The target was competence protein ComG from Exiguobacterium. Its binding site lay mostly along a long helical stretch, with a small contribution from a strand and a loop. The starting design was a 90-residue minibinder whose two helices ran alongside that stretch.

Target sequence: MIVVTWILGASLFWYTDIERSTERLSRDILAIRFEAHLLVAKANCKAKAAVITRPTGTVSCRPLGSGTTEVEIRLVTGERHKEVIYFDE

Starting binder sequence: NEEEEEEEEEEEEELEEEELAEILEEFIEEAKILRQVRKIIRKAKKNGDELSDKELDKLEKLLDMLEKIQKKYKKKLSKIKKIFFLVLSQ

Predicted complex (target, then binder):
Amino acid sequence: MIVVTWILGASLFWYTDIERSTERLSRDILAIRFEAHLLVAKANCKAKAAVITRPTGTVSCRPLGSGTTEVEIRLVTGERHKEVIYFDE
Amino acid sequence: NEEEEEEEEEEEEELEEEELAEILEEFIEEAKILRQVRKIIRKAKKNGDELSDKELDKLEKLLDMLEKIQKKYKKKLSKIKKIFFLVLSQ
């Protein structure tokens, strides 16, 4: 009763923690892929139209004027992100 | 002996200690790789959002490794989840 109950409880807690960590890792990977492609955009799309194709995804830059550029990132896995970035002169 | 059939893709009801250790090792390896990835991104942000082609290629390779490990890990976790549900329902 006592020892077995504690072992089962600890096992359930560990399983739950592993599942949460796996889900968090998936979200972290996705966020990092977007952040990496934003760095590519910042390096290559200074207020100009561009499409940059990488094995992991594409970066599309569309200038909006006044030093701003709309960046659309499409990951190879299908996720998409749009962001407006501001370039200093 | 016991009927541990695999005529259907039935998950094994017993969990080997070695299999649990492998899952833990993969989880630890994933966390280690993620730390390297975060270090690269932090360094790039510190240096004015610049990433060399070499650093970018390394970053992409590390992320690909994480996805491969995650896929293998998810398959094993599904097996453990089934075992835990079986134990809990008793």
């Amino acid at each position: 009763m006592i020892v077995v109950t504690w072992i089962l409880g600890a096992s359930l807690f560990w399983y739950t923690d592993i599942e949460r960590s796996t889900e968090r890792l998936s979200r972290d990977i996705l966020a990092i892929r977007f952040e990496a492609h934003l760095l590519v955009a910042k390096a290559n799309c200074k207020a100009k139209a561009a499409v940059i194709t990488r094995p992991t995804g594409t970066v599309s830059c569309r200038p909006l004027g006044s030093g701003t550029t709309e960046v659309e990132i499409r990951l190879v896995t299908g996720e998409r992100h749009k962001e407006v970035i501001y370039f200093d002169e | 002996n016991e009927e541990e059939e695999e005529e259907e893709e039935e998950e094994e009801e017993e969990l080997e200690e070695e299999e649990l250790a492998e899952i833990l090792e993969e989880f630890i390896e994933e966390a280690k790789i993620l730390r390297q990835v975060r270090k690269i991104i932090r360094k790039a942000k510190k240096n004015g959002d610049e990433l060399s082609d070499k650093e970018l290629d390394k970053l992409e390779k590390l992320l690909d490794m994480l996805e491969k490990i995650q896929k293998k890990y998810k398959k094993k976790l599904s097996k453990i989840k089934k075992i835990f549900f079986l134990v809990l329902s008793q």

All structures were modelled, so every effect on binding described here is a prediction, not a measurement. Each candidate carried one or more changes to the binder and was compared with the template, the best design up to that point.

## Candidate 1: I41W+A44F+K81F

With I41W+A44F+K81F, the modelled interface deteriorated. In the template's first helix, I41 had rested against target I32 and E35, while A44 had only grazed target L39. In the second helix, K81 had lain against target Y15. The candidate could not be placed reliably on the target, so its contacts were unknown. The added aromatic bulk may have crowded the interface, but no single change could be blamed, and the starting design remained the template.

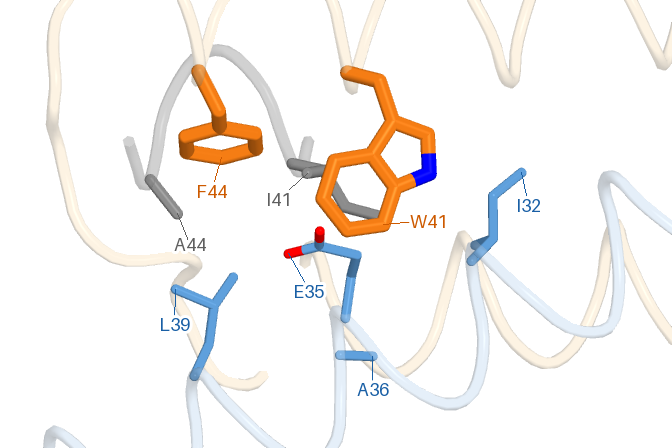
I41W and A44F near target I32, E35, A36 and L39, with old side chains in gray, new ones in orange and target residues in blue. In every panel, a dashed line is a polar contact in that particular model; only those that persist from model to model count as bonds in the text.

## Candidate 2: F27Y

F27Y left predicted affinity essentially unchanged. In the first helix, F27 had leaned on target S21, which the tyrosine only brushed. Elsewhere, binder Y73 picked up a contact with target I18. The added hydroxyl found no steady hydrogen-bond partner on the target in this model, and the change was not kept.

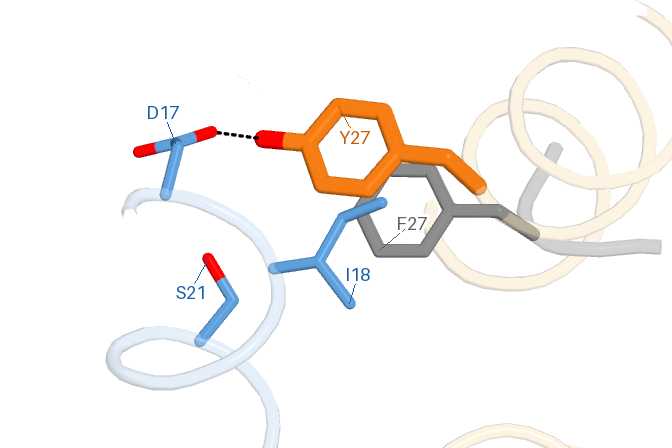
F27Y beside target D17, I18 and S21.

## Candidate 3: L56F

L56F was predicted to strengthen binding by a large margin. Early in the second helix, L56 had touched target V40 and R54. Phenylalanine kept both and also reached target A36 and H37, suggesting that its broad, flat ring filled a space that leucine had left partly empty.

Binder E60 gained a salt bridge with target R33, and binder I23 met target W14. The salt bridges from binder D49 to target K42 and from binder D57 to target R54 were lost, but the better fit apparently outweighed them. This candidate became the template.

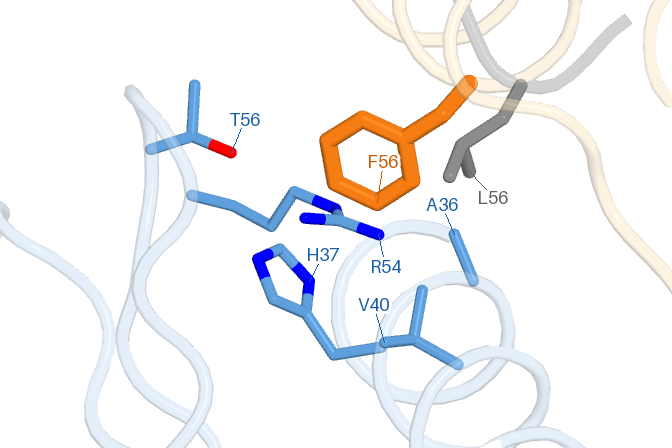
L56F among target A36, H37, V40, R54 and T56.

## Candidate 4: L66V

Predicted affinity decreased with L66V. From the middle of the second helix, L66 had spanned target L25 and I29, whereas valine reached only I29. Farther along, binder I80 and V87 lost their contacts with target Y15 and L8. Valine is shorter than leucine and less favorable in a helix, and either property may have loosened the fit against this hydrophobic patch. L66 was retained.

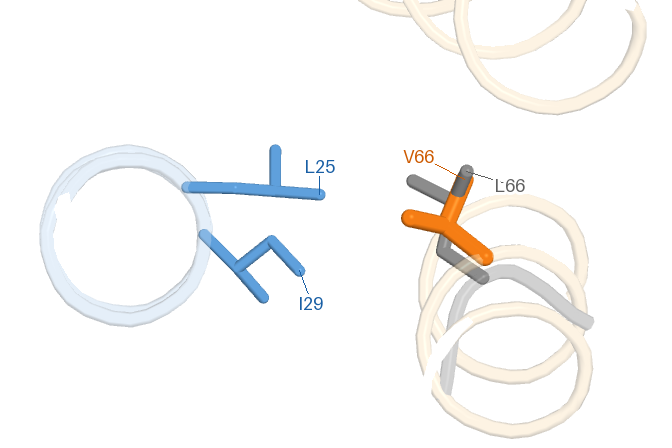
L66V next to target L25 and I29.

## Candidate 5: L88A

L88A made no appreciable difference to the modelled interface. Near the end of the second helix, neither leucine nor alanine held a consistent contact with the target, so shortening the side chain probably had little to disturb. The template stayed as it was.

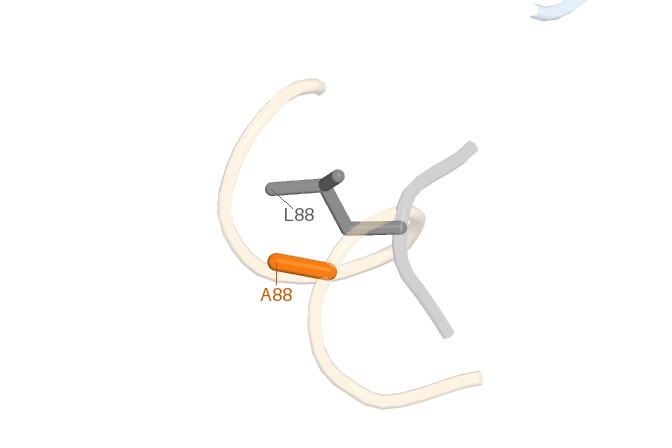
L88A, with no target residue close enough to be drawn.

## Candidate 6: L63A

The modelled interface improved with L63A. In the second helix, L63 had contacted target I29, I32 and R33, while alanine touched only R33. The contacts alone did not explain the gain. One possibility was that leucine had been a tight fit, and that a small, helix-favoring residue let the two chains settle together more comfortably. L63A joined L56F in the template.

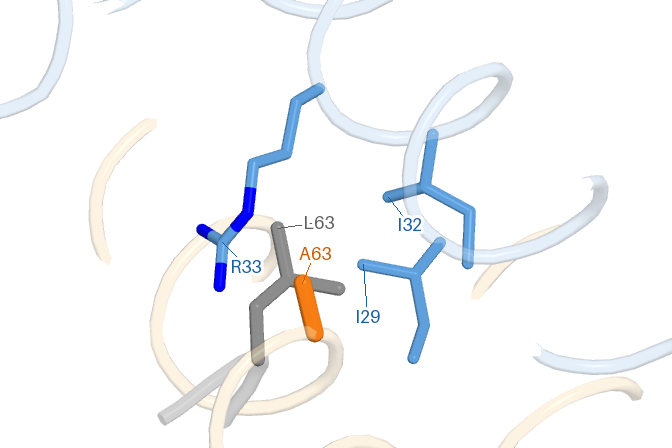
L63A facing target I29, I32 and R33.

## Candidate 7: E30F+L59V+L66V

E30F+L59V+L66V was predicted to weaken binding greatly. In the first helix, F30 lay against target L25, as the glutamate had. In the second, L59 had sat on target A36, but valine made only glancing contact with it and with target I32. V66 touched both target L25 and I29 this time, and binder I23, E67 and Y73 lost contacts with target W14, I29 and S21, respectively.

L66V had already been unfavorable alone, and a second β-branched residue in the same helix may have compounded the problem. The shares of the three changes could not be separated, and none was kept.

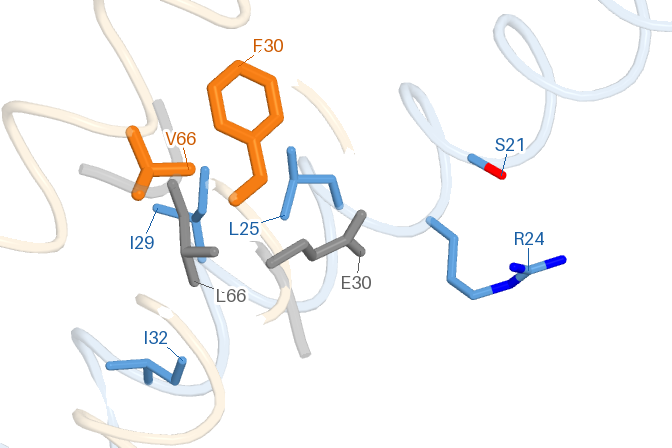
L66V and E30F around target S21, R24, L25, I29 and I32.

## Candidate 8: E30K+E60Y+Y73L

Predicted affinity held about level with E30K+E60Y+Y73L. K30 stayed against target L25 and added a hydrogen bond to target S21. In the second helix, E60 had formed a salt bridge with target R33 and a hydrogen bond with target T56. Tyrosine gave up those bonds and lay across target R33, H37 and T56. Farther along that helix, Y73 had covered target I18, S21 and L25, while the smaller leucine touched T22 instead. Gains and losses may have cancelled, and the template was unchanged.

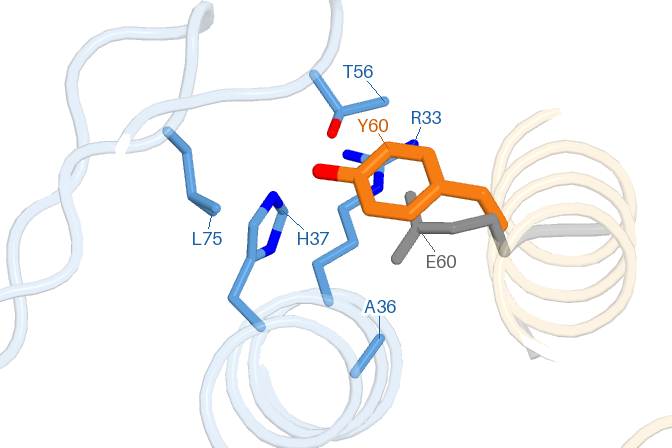
E60Y near target R33, A36, H37, T56 and L75.

## Candidate 9: L51I

After L51I, the modelled interface neither improved nor deteriorated. In the loop between the binder's helices, L51 had touched target A36 and L39. Isoleucine kept L39 and exchanged A36 for V40. This looked like an even trade between hydrophobic side chains of the same size, and leucine stayed.

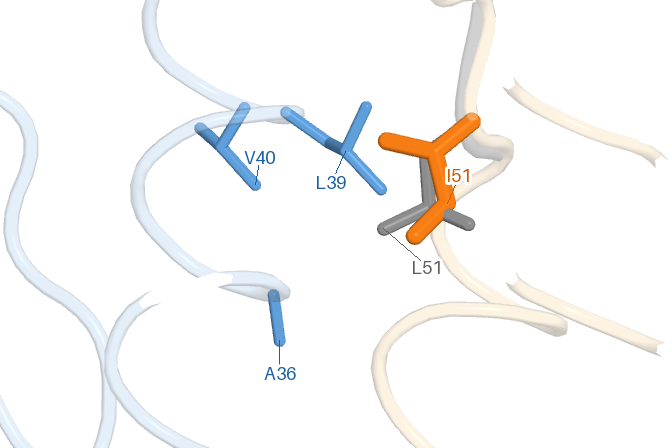
L51I beside target A36, L39 and V40.

## Candidate 10: L66R

L66R caused a large decrease in predicted affinity. Leucine had nestled against target L25 and I29, but with arginine the model found no dependable binding arrangement. A long, charged side chain was probably costly to bury against these nonpolar residues. Together with the valine result, this suggested that the position needed both leucine's shape and its hydrophobicity. The change was discarded.

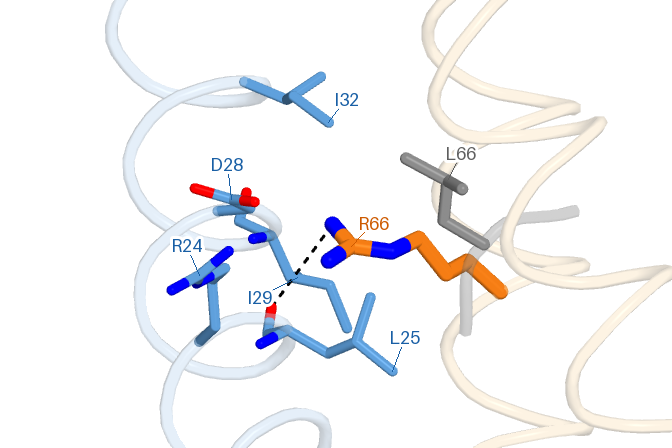
L66R near target R24, L25, D28, I29 and I32.

## Candidate 11: D49L+D64Y+Q70L

D49L+D64Y+Q70L was predicted to weaken binding. In the connecting loop, L49 remained against target L39 and K42 but could not form the aspartate's salt bridge with K42. In the second helix, Y64 only skimmed target R33, with which D64 had formed a salt bridge. Q70 had hydrogen-bonded to target S26 and the backbone of target T22. Leucine lay against target T22, L25, S26 and I29 but could make neither bond.

Binder E60 also lost its hydrogen bond to target T56. The added nonpolar contact apparently did not repay the lost polar interactions, though no change was tested alone. All three were dropped.

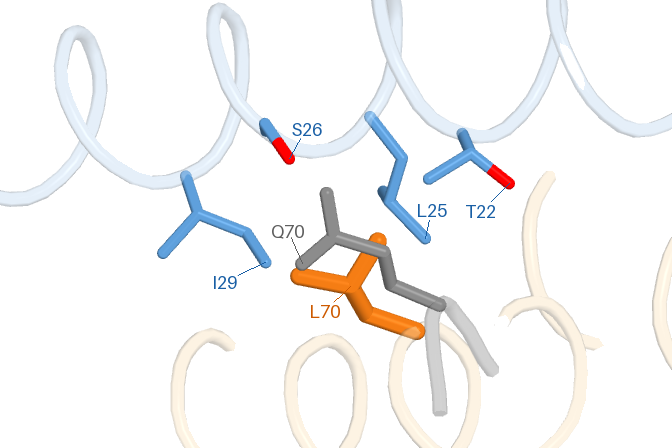
Q70L alongside target T22, L25, S26 and I29.

## Candidate 12: F56W

The modelled interface deteriorated sharply with F56W. Tryptophan touched the same target residues as phenylalanine: A36, H37, V40 and R54. Its neighbors, however, lost their hold. Binder D53 no longer paired with target R54, binder L59 came away from target A36, and binder E60 lost its hydrogen bond to target T56. The larger ring probably propped the chains apart, in a space that leucine underfilled and phenylalanine matched. F56 was retained.

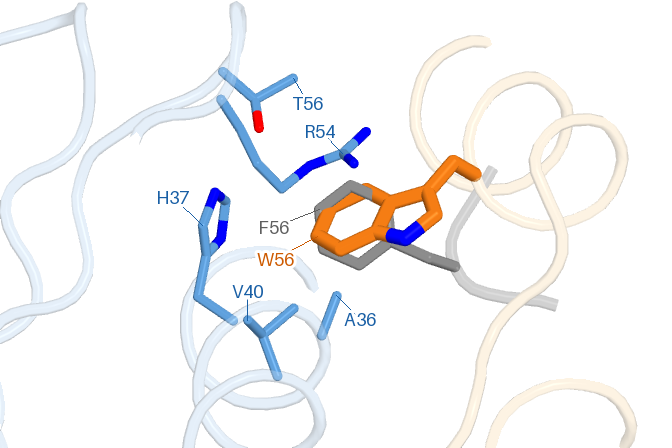
F56W among target A36, H37, V40, R54 and T56.

## Candidate 13: E16D+L51N+I80L

E16D+L51N+I80L had little net effect on predicted affinity. In the loop before the first helix, E16 had scarcely reached target I7, and L51 had touched target A36 and L39. Neither replacement kept a steady contact. Late in the second helix, I80 had met target S11, W14 and Y15, while leucine met only Y15. New contacts, including binder L15 with target W14 and binder L34 with target D28, may have compensated. None of the changes was carried forward.

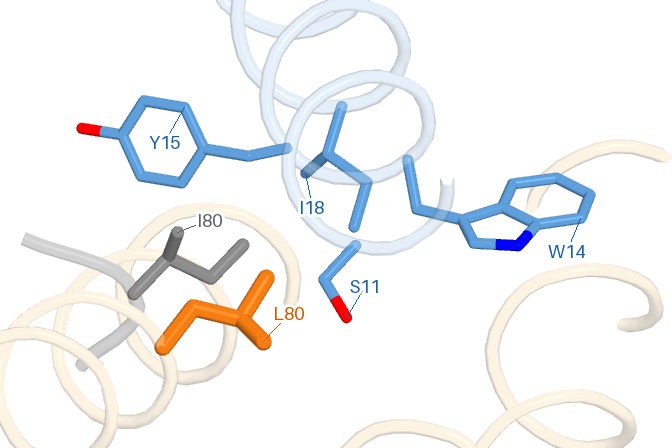
I80L near target S11, W14, Y15 and I18.

## Candidate 14: E67Y

E67Y was predicted to leave binding much as it was. In the second helix, E67 had rested on target I29 and formed a salt bridge with target R33. Tyrosine kept only the I29 contact. The bridge may have been dispensable because binder E60 and D64 also paired with R33. The template kept its glutamate.

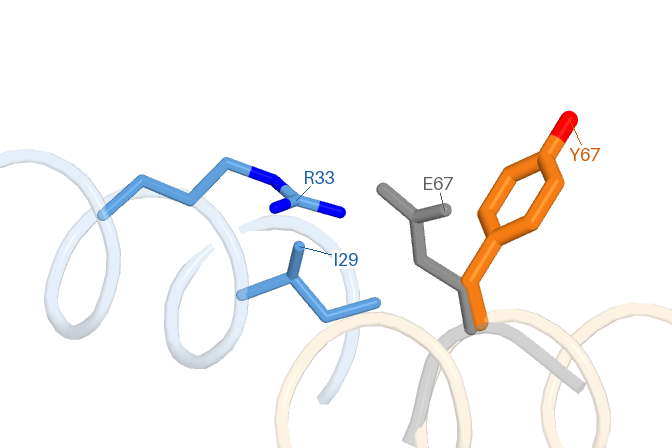
E67Y next to target I29 and R33.

## Candidate 15: L20V+F27Y+V87A

Predicted affinity increased with L20V+F27Y+V87A. In the first helix, V20 preserved the leucine's contact with target W14. F27 had only brushed target D17 and S21 in this template, whereas tyrosine lay against D17 and hydrogen-bonded to it. Near the end of the second helix, V87 had touched target L8, and alanine touched both I7 and L8. Binder L88 also reached target L8, while binder K81 left target Y15.

The smaller side chains may have allowed a closer approach, and the new hydrogen bond may have helped. F27Y alone had been neutral on an earlier template, however, so the gain could be credited only to the set. All three changes entered the template.

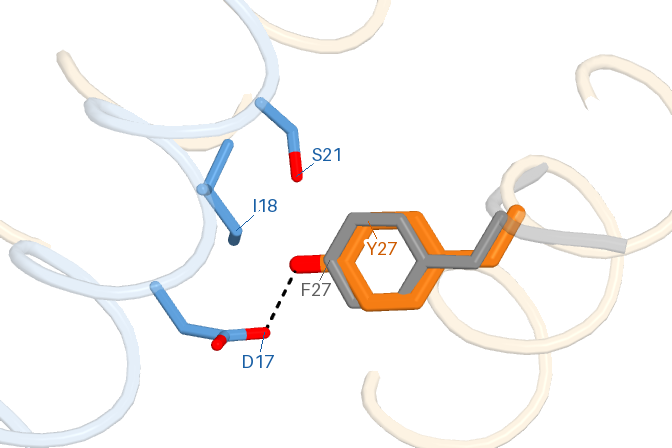
F27Y with target D17, I18 and S21.

## Candidate 16: F84Y

With F84Y, predicted affinity stayed about the same. Late in the second helix, both rings lay against target L8 and S11, and the hydroxyl added no evident interaction. The distant salt bridge between binder D49 and target K42 was lost without a clear cost. F84 was kept.

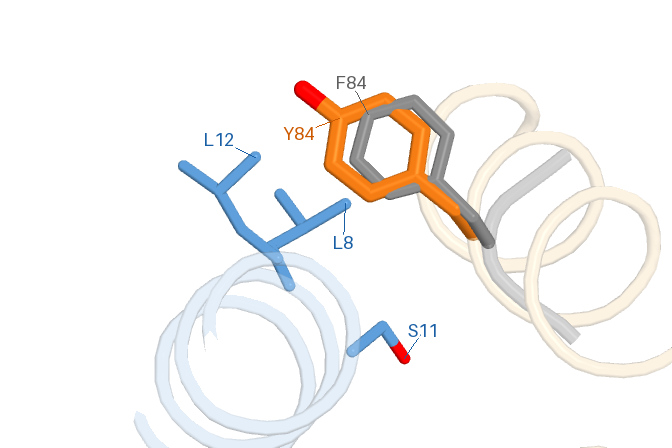
F84Y beside target L8, S11 and L12.

## The final design

Candidate 15 was the best overall, carrying L20V+F27Y+L56F+L63A+V87A. Its interface was modelled with confidence, and its predicted affinity was far higher than that of the starting design.

Final binder sequence: NEEEEEEEEEEEEELEEEEVAEILEEYIEEAKILRQVRKIIRKAKKNGDELSDKEFDKLEKLADMLEKIQKKYKKKLSKIKKIFFLALSQ

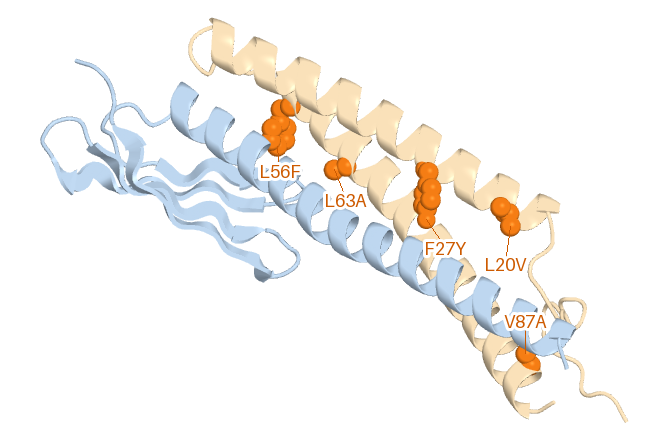
The whole final complex, with the target in pale blue, the binder in pale orange and the side chains that differ from the start as orange spheres.

## What the predictions favored

The predictions favored side chains of closely matched size along the binder's second helix. The clearest preferences were phenylalanine at position 56, against target A36, H37, V40 and R54, and leucine at 66, against target L25 and I29. Between them, position 63 did better with alanine than with leucine opposite target R33.

Around this core, the evidence came from combined changes. It supported keeping binder L59 against target A36, along with the polar set of binder D49, D64 and Q70, which bonded to target K42, R33, T22 and S26. It also favored binder V20, Y27 and A87 together, facing target W14, D17, I7 and L8. Binder positions 51, 67, 84 and 88 tolerated the substitutions tried.

The changes to avoid were tryptophan at 56, valine or arginine at 66, and the joint addition of aromatic bulk at 41, 44 and 81. In these models, fit mattered more than touching as much of the target as possible.